Student: A threonine on a strand, between a basic patch and a group of glutamates, marks the middle of this site on large ribosomal subunit protein eL31 from Nitrososphaerota.

The target is: MSEVVLERIYTVPLGDAYEASRKRRAKKAINLLREFAQRHMKAEDVRISEGVNQLIWSRGAEKPPKKITVLMRKDKDGIVRVMLPGEVEREEKER

The starting minibinder, of 86 residues, is: SPERAYWEREIIRRQARIQQLLNMMDDDFDDYMDYLDEVRRKGIEAAGGIREAIRKKESYKRKKREHLERIAELQQEIDEYRELLQ

Computed backbone of the complex, before any changes:
Amino acid sequence: MSEVVLERIYTVPLGDAYEASRKRRAKKAINLLREFAQRHMKAEDVRISEGVNQLIWSRGAEKPPKKITVLMRKDKDGIVRVMLPGEVEREEKER
Amino acid sequence: SPERAYWEREIIRRQARIQQLLNMMDDDFDDYMDYLDEVRRKGIEAAGGIREAIRKKESYKRKKREHLERIAELQQEIDEYRELLQ
Repeated sequence: MSEVVLERIYTVPLGDAYEASRKRRAKKAINLLREFAQRHMKAEDVRISEGVNQLIWSRGAEKPPKKITVLMRKDKDGIVRVMLPGEVEREEKER
Repeated sequence: SPERAYWEREIIRRQARIQQLLNMMDDDFDDYMDYLDEVRRKGIEAAGGIREAIRKKESYKRKKREHLERIAELQQEIDEYRELLQ
């Protein structure tokens, strides 16, 4: 990962995902999170971590979380990574 | 100082972890309340019987206990960093 130049924590509302058809709700939640990150971190290239993806899908396609607290890191190349707060601590220890 | 900036950042990250655990507890509570509403509307047998009711209650209690324990650990870590900032 390139040098991190910006780090922000957000609690992102995902309740609007429930407006989608039941089987598409988790996918909609992922899209809502990506759009939020693009807008708030001013980036086109947003990468959702495996941990965040697993959490959003953990209760099945029909029951994504109503909100999710994530850490967003933008590197010098403009790529934003959306991570669980605990993932950041583990990643920094391995570096 | 670089040390104070580090400690302050570690506090903020732990507060974020606590908030995510609270988000999960809210979702778990809603799921359990939905189950209880189903039992009220349909009766215990139509909602899966008494063994399902016991399982749902114990599952909810276990998840809640696990989240509260992790929150307490995180709060203790936050308190330790705050002492370093004094």

How are its variants judged?

Tutor: Each is compared with the reference, the best design so far. All structures and binding outcomes here are a model's predictions, not measurements. Edits are always in the binder, whose first helix lies across the site.

Student: Binder N23 rests against target K67 and hydrogen-bonds to that threonine, T69. What does N23D do?

Tutor: Computed binding goes down sharply, and the model cannot place the binder reliably. Aspartate lacks the amide's hydrogen-bond donor, which T69 may need.

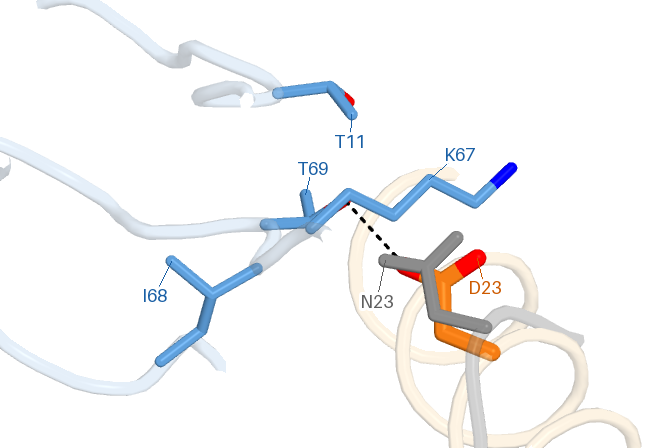
N23D beside target K67, I68 and T69, with the old side chain gray, the new one orange and target residues blue. Each close-up shows one of several predicted models, with close polar atoms joined by dashes; the text counts only contacts that most of the models share.

Student: What about D31E? The aspartate forms salt bridges with target R59 and K63.

Tutor: It comes out far behind in the prediction, with no dependable pose. The charge is unchanged, so the extra carbon may put the carboxylate out of position.

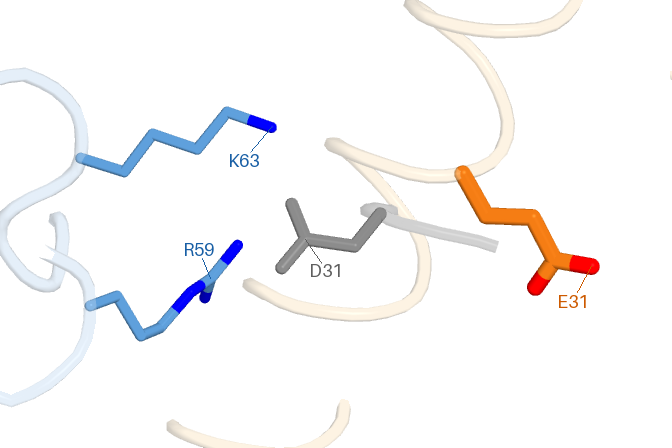
D31E with target R59 and K63.

Student: And D26E, where the aspartate pairs with target K67?

Tutor: This variant is much less likely to bind, by the model. Its placement is uncertain, so no contacts explain the drop, though the longer side chain may fit poorly.

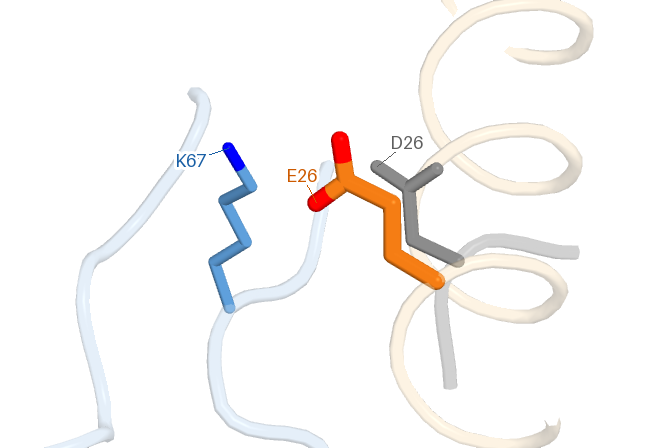
D26E next to target K67.

Student: D27K reverses a charge that lies against target R59 in a salt bridge. What follows?

Tutor: The predicted effect is strongly negative, and no clear binding mode remains. Lysine is probably repelled by this basic part of the target.

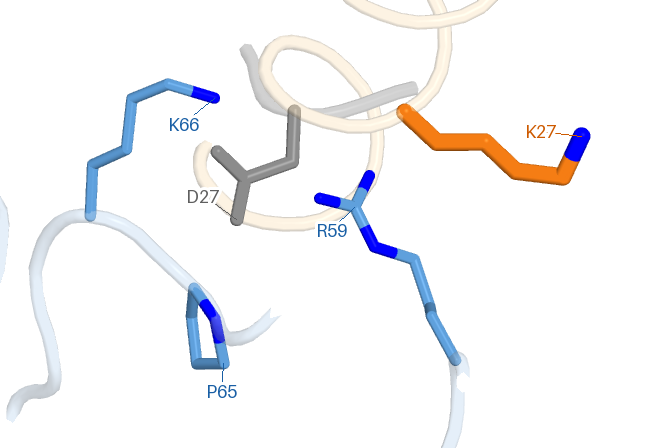
D27K near target R59, P65 and K66.

Student: Binder A16 nestles against target I9 and P85. How does A16M fare?

Tutor: It is far inferior by the score. There is no trustworthy pose to inspect, but methionine plausibly overfills a space suited to a methyl group.

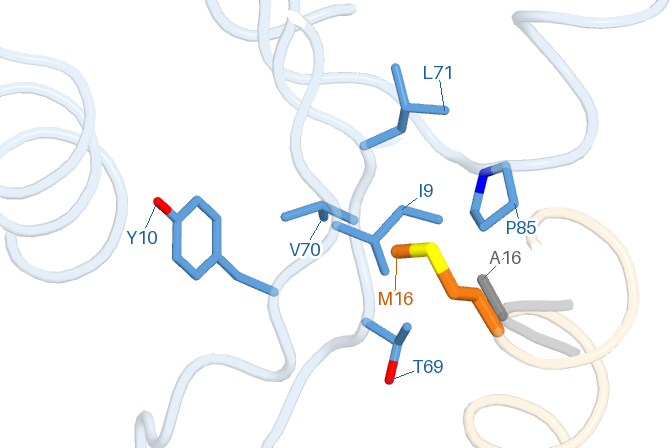
A16M laid onto the reference pose, among target I9, L71 and P85.

Student: Binder R13 forms salt bridges with target E7 and E92, close to the like charge of target R73. What happens with R13G?

Tutor: Computed binding goes down, and the binder's position becomes unclear. Glycine cannot make those bridges and may also loosen the helix.

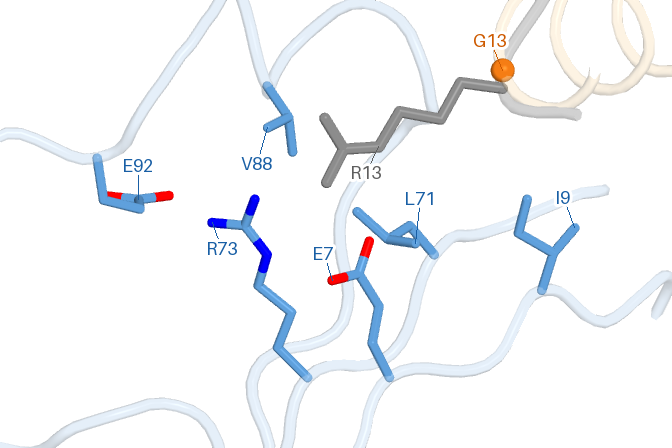
R13G with target E7, R73 and E92.

Student: I12V shortens a residue that only grazes target I9. Does it matter?

Tutor: The variant falls far behind in the prediction, without a settled pose. So faint a contact hardly explains that, although valine's weaker preference for helices could contribute.

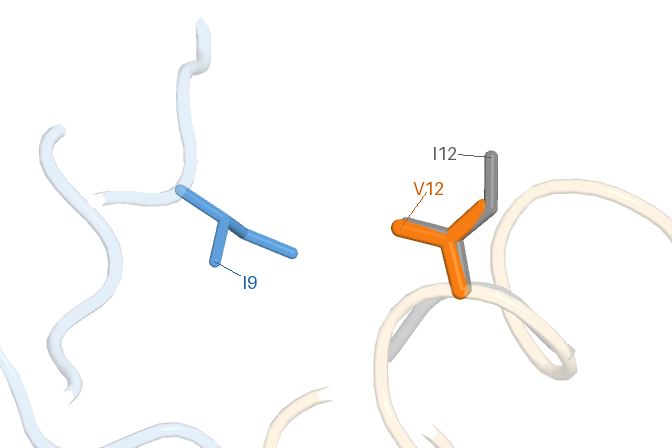
I12V overlaid on the reference pose, beside target I9.

Student: Binder Q20 touches target I68 and hydrogen-bonds to the backbone of T69. What about Q20S?

Tutor: By the model, binding is much less likely, and no convincing complex forms. Serine is probably too short to reach that backbone.

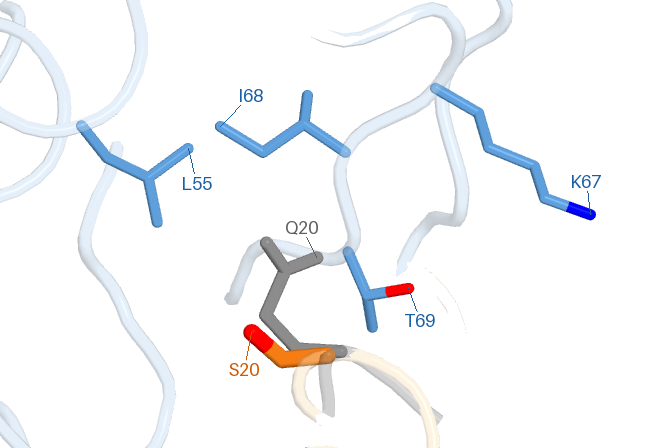
Q20S laid onto the reference pose, near target L55, I68 and T69.

Student: And Q19Y, where the glutamine leans on target T69?

Tutor: The predicted effect is negative. The pose is unreliable, so crowding by the rigid ring is only a guess. The starting design remains the reference.

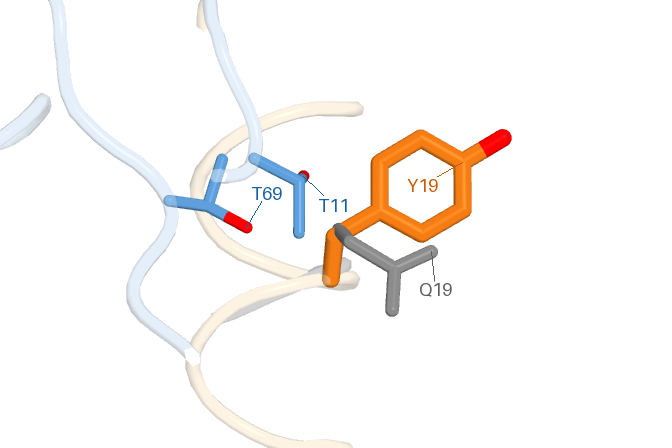
Q19Y with target T11 and T69.

Student: R13Y replaces the arginine that bridges target E7 and E92. How does it compare?

Tutor: It comes out ahead in the prediction and becomes the reference. Tyrosine hydrogen-bonds to target E7 and R73 and packs against E7, L71 and V88, while binder R9 gains a salt bridge to target E92. A neutral ring with a polar tip seems to suit this partly hydrophobic, partly charged surface, and avoids repelling R73.

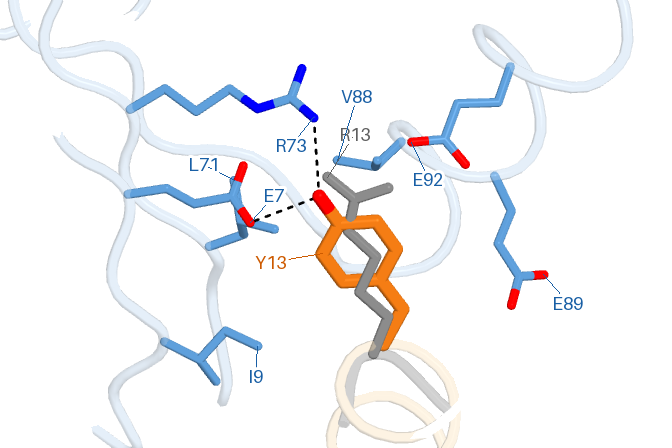
R13Y among target E7, L71, R73 and V88.

Student: Binder L22 has no lasting contact with the target. What does L22K do?

Tutor: Computed binding goes up, so the edit is kept alongside R13Y. Lysine makes no lasting contact either, leaving the gain unexplained by the interface. An exposed position may simply prefer a polar residue.

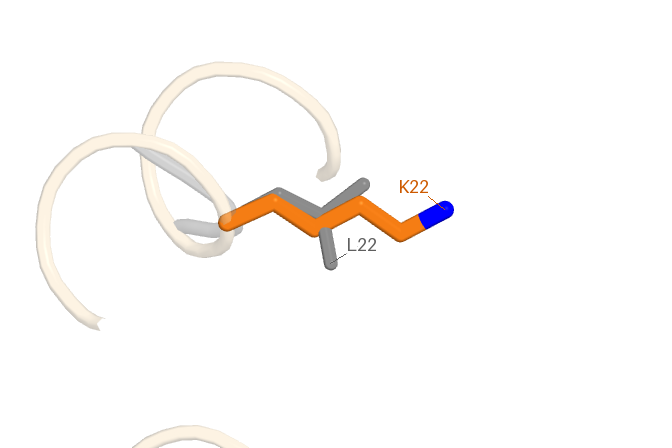
L22K, with no target residue close enough to draw.

Student: Binder E10 sits near the like charge of target E89. What comes of E10Q?

Tutor: It is superior by the score and joins the reference. Glutamine hydrogen-bonds to target E92. Binder Y13 adds contact with target E89 and a hydrogen bond to E92, and binder I12 settles against target I9, although binder D27 loses its salt bridge to target R59. Removing the repulsion probably lets this end of the helix sit closer.

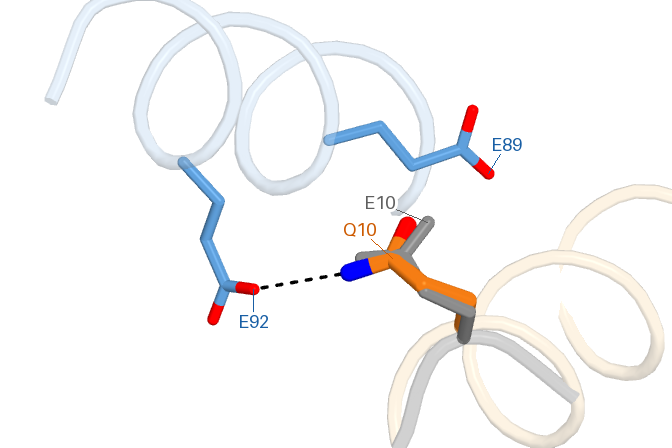
E10Q beside target E89 and E92.

Student: Binder Y13 now touches target E7, L71, R73, V88, E89 and E92. What about Y13H?

Tutor: The model rates it less likely to bind. Histidine keeps the hydrogen bond to E7 and the packing with L71 and V88, but loses the other partners. Binder Q10 loses its hydrogen bond and I12 its packing, while D27 regains its bridge. The smaller ring apparently cannot span the patch.

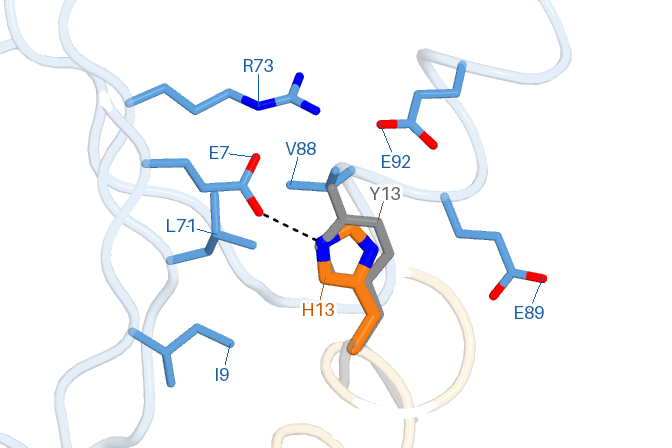
Y13H among target E7, L71, R73, V88 and E92.

Student: In this reference, binder Q20 contacts target L55 and I68 and still bonds to the T69 backbone. How does Q20L do?

Tutor: It comes out behind in the prediction. Leucine lies against L55 and T69 but cannot make the backbone hydrogen bond, and binder Q10 loses its bond to target E92. Together with Q20S, this suggests the position needs both reach and a polar tip.

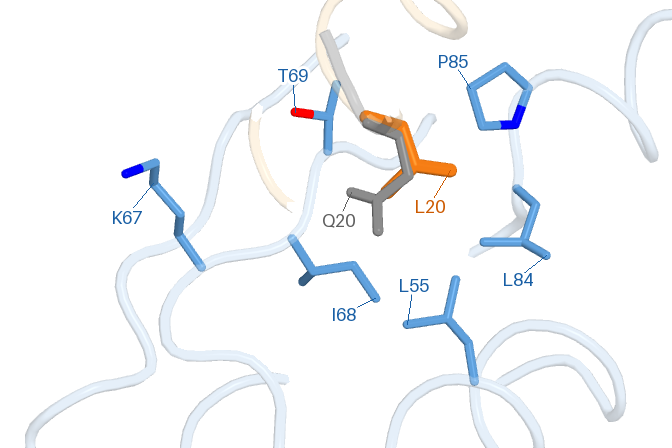
Q20L with target L55, I68 and T69.

Student: And R9H, at the arginine paired with target E92?

Tutor: Computed binding goes down. Histidine only brushes E92, binder Q10 loses its bond there too, and binder Q20 slips off target I68, though the binder's D27 bridge returns. Arginine's length and charge likely help anchor this end.

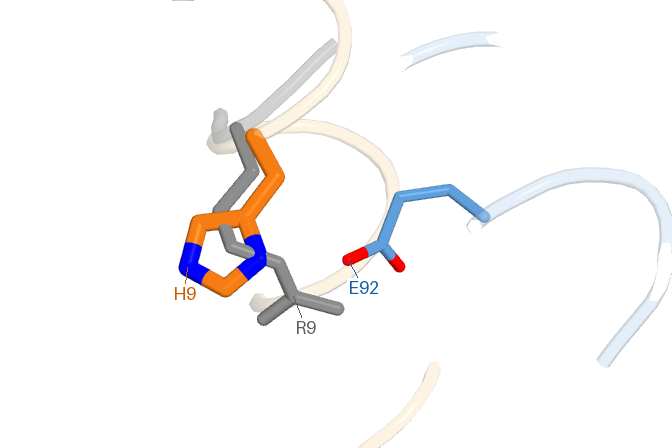
R9H next to target E92.

Student: D26V removes the carboxylate that pairs with target K67. What is the result?

Tutor: The predicted effect is about neutral, so the reference stays. Valine finds no consistent partner, binder I12 loses its packing on target I9, and binder D27 regains its bridge to target R59. The K67 bridge looks dispensable here, so losing it may not explain D26E, though that edit is in a different background.

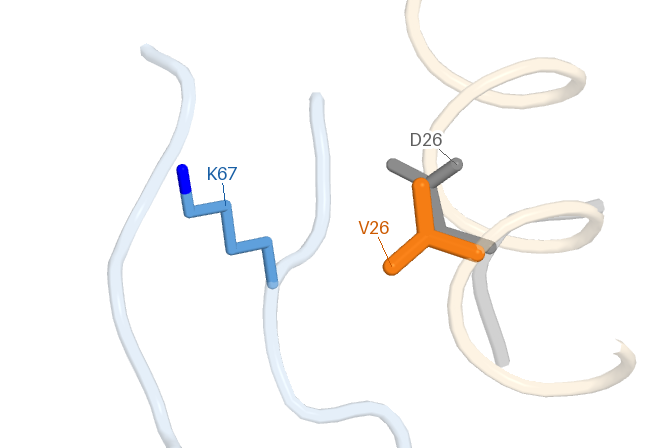
D26V beside target K67.

Student: Binder R14 lies against target E89 in a salt bridge, near the like charge of target K93. What does R14H change?

Tutor: It comes out roughly level in the prediction and is not kept. Histidine hydrogen-bonds to E89, while binder I12 loses its packing and binder D31 its bridge to target K63. Less repulsion from K93 may offset the losses.

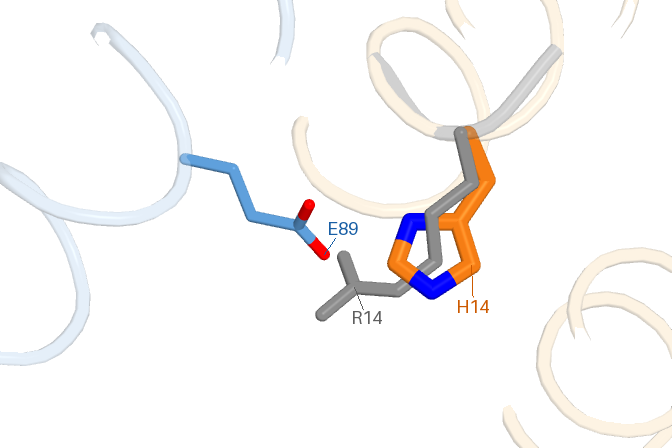
R14H with target E89.

Student: Binder Y6 just skims target E92. What about Y6H?

Tutor: Computed binding is essentially unchanged, and the reference stands. Histidine skims E92 too, which suggests a peripheral position.

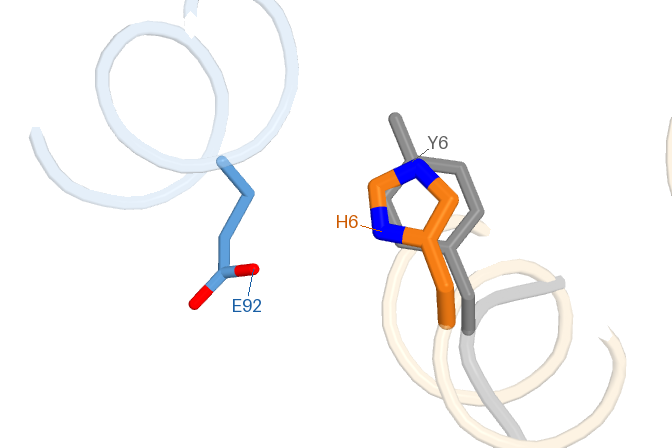
Y6H near target E92.

Student: Which design is best overall?

Tutor: The one carrying E10Q, R13Y and L22K. It is far superior to the start by the score, and its interface is predicted with confidence.

Its sequence is: SPERAYWERQIIYRQARIQQLKNMMDDDFDDYMDYLDEVRRKGIEAAGGIREAIRKKESYKRKKREHLERIAELQQEIDEYRELLQ

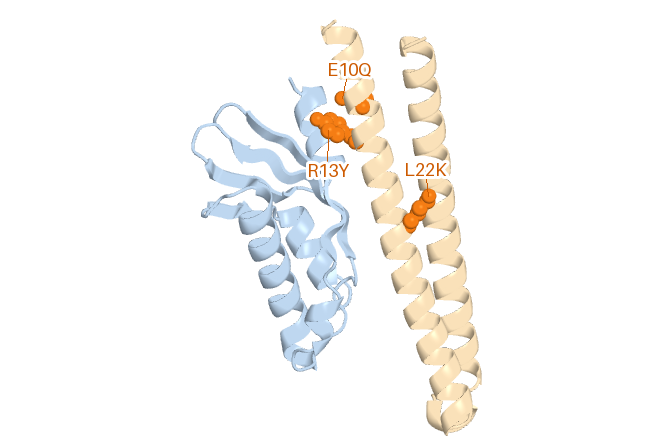
The whole final complex, with the target pale blue, the binder pale orange and the side chains changed by E10Q, R13Y and L22K as orange spheres.

Student: So what does this target want from a binder?

Tutor: The predictions favor a helix that matches three zones. At the acidic end, they favor tyrosine at binder position 13, covering target L71 and V88 while hydrogen-bonding to the charged residues around them. Binder R9 and a neutral Q10 engage target E92, while binder R17 and either arginine or histidine at 14 meet target E89.

In the middle, they favor a small A16 and an isoleucine at 12 against target I9, with binder amides Q19, Q20 and N23 around target T69. At the basic end, they favor aspartates at binder positions 27 and 31, facing target R59 and K63. Binder D30 pairs with target K66, but no variant tests it. Away from the interface, lysine is preferred to leucine at 22.

The binder edits to avoid, by the model, are acids at 10 or 23, a positive charge at 27, extra bulk at 16 or 19, and shorter side chains at 9, 12, 13 or 20. Even lengthening aspartate to glutamate at 26 or 31 carries a large predicted cost in the starting design, so side-chain reach appears to matter alongside charge.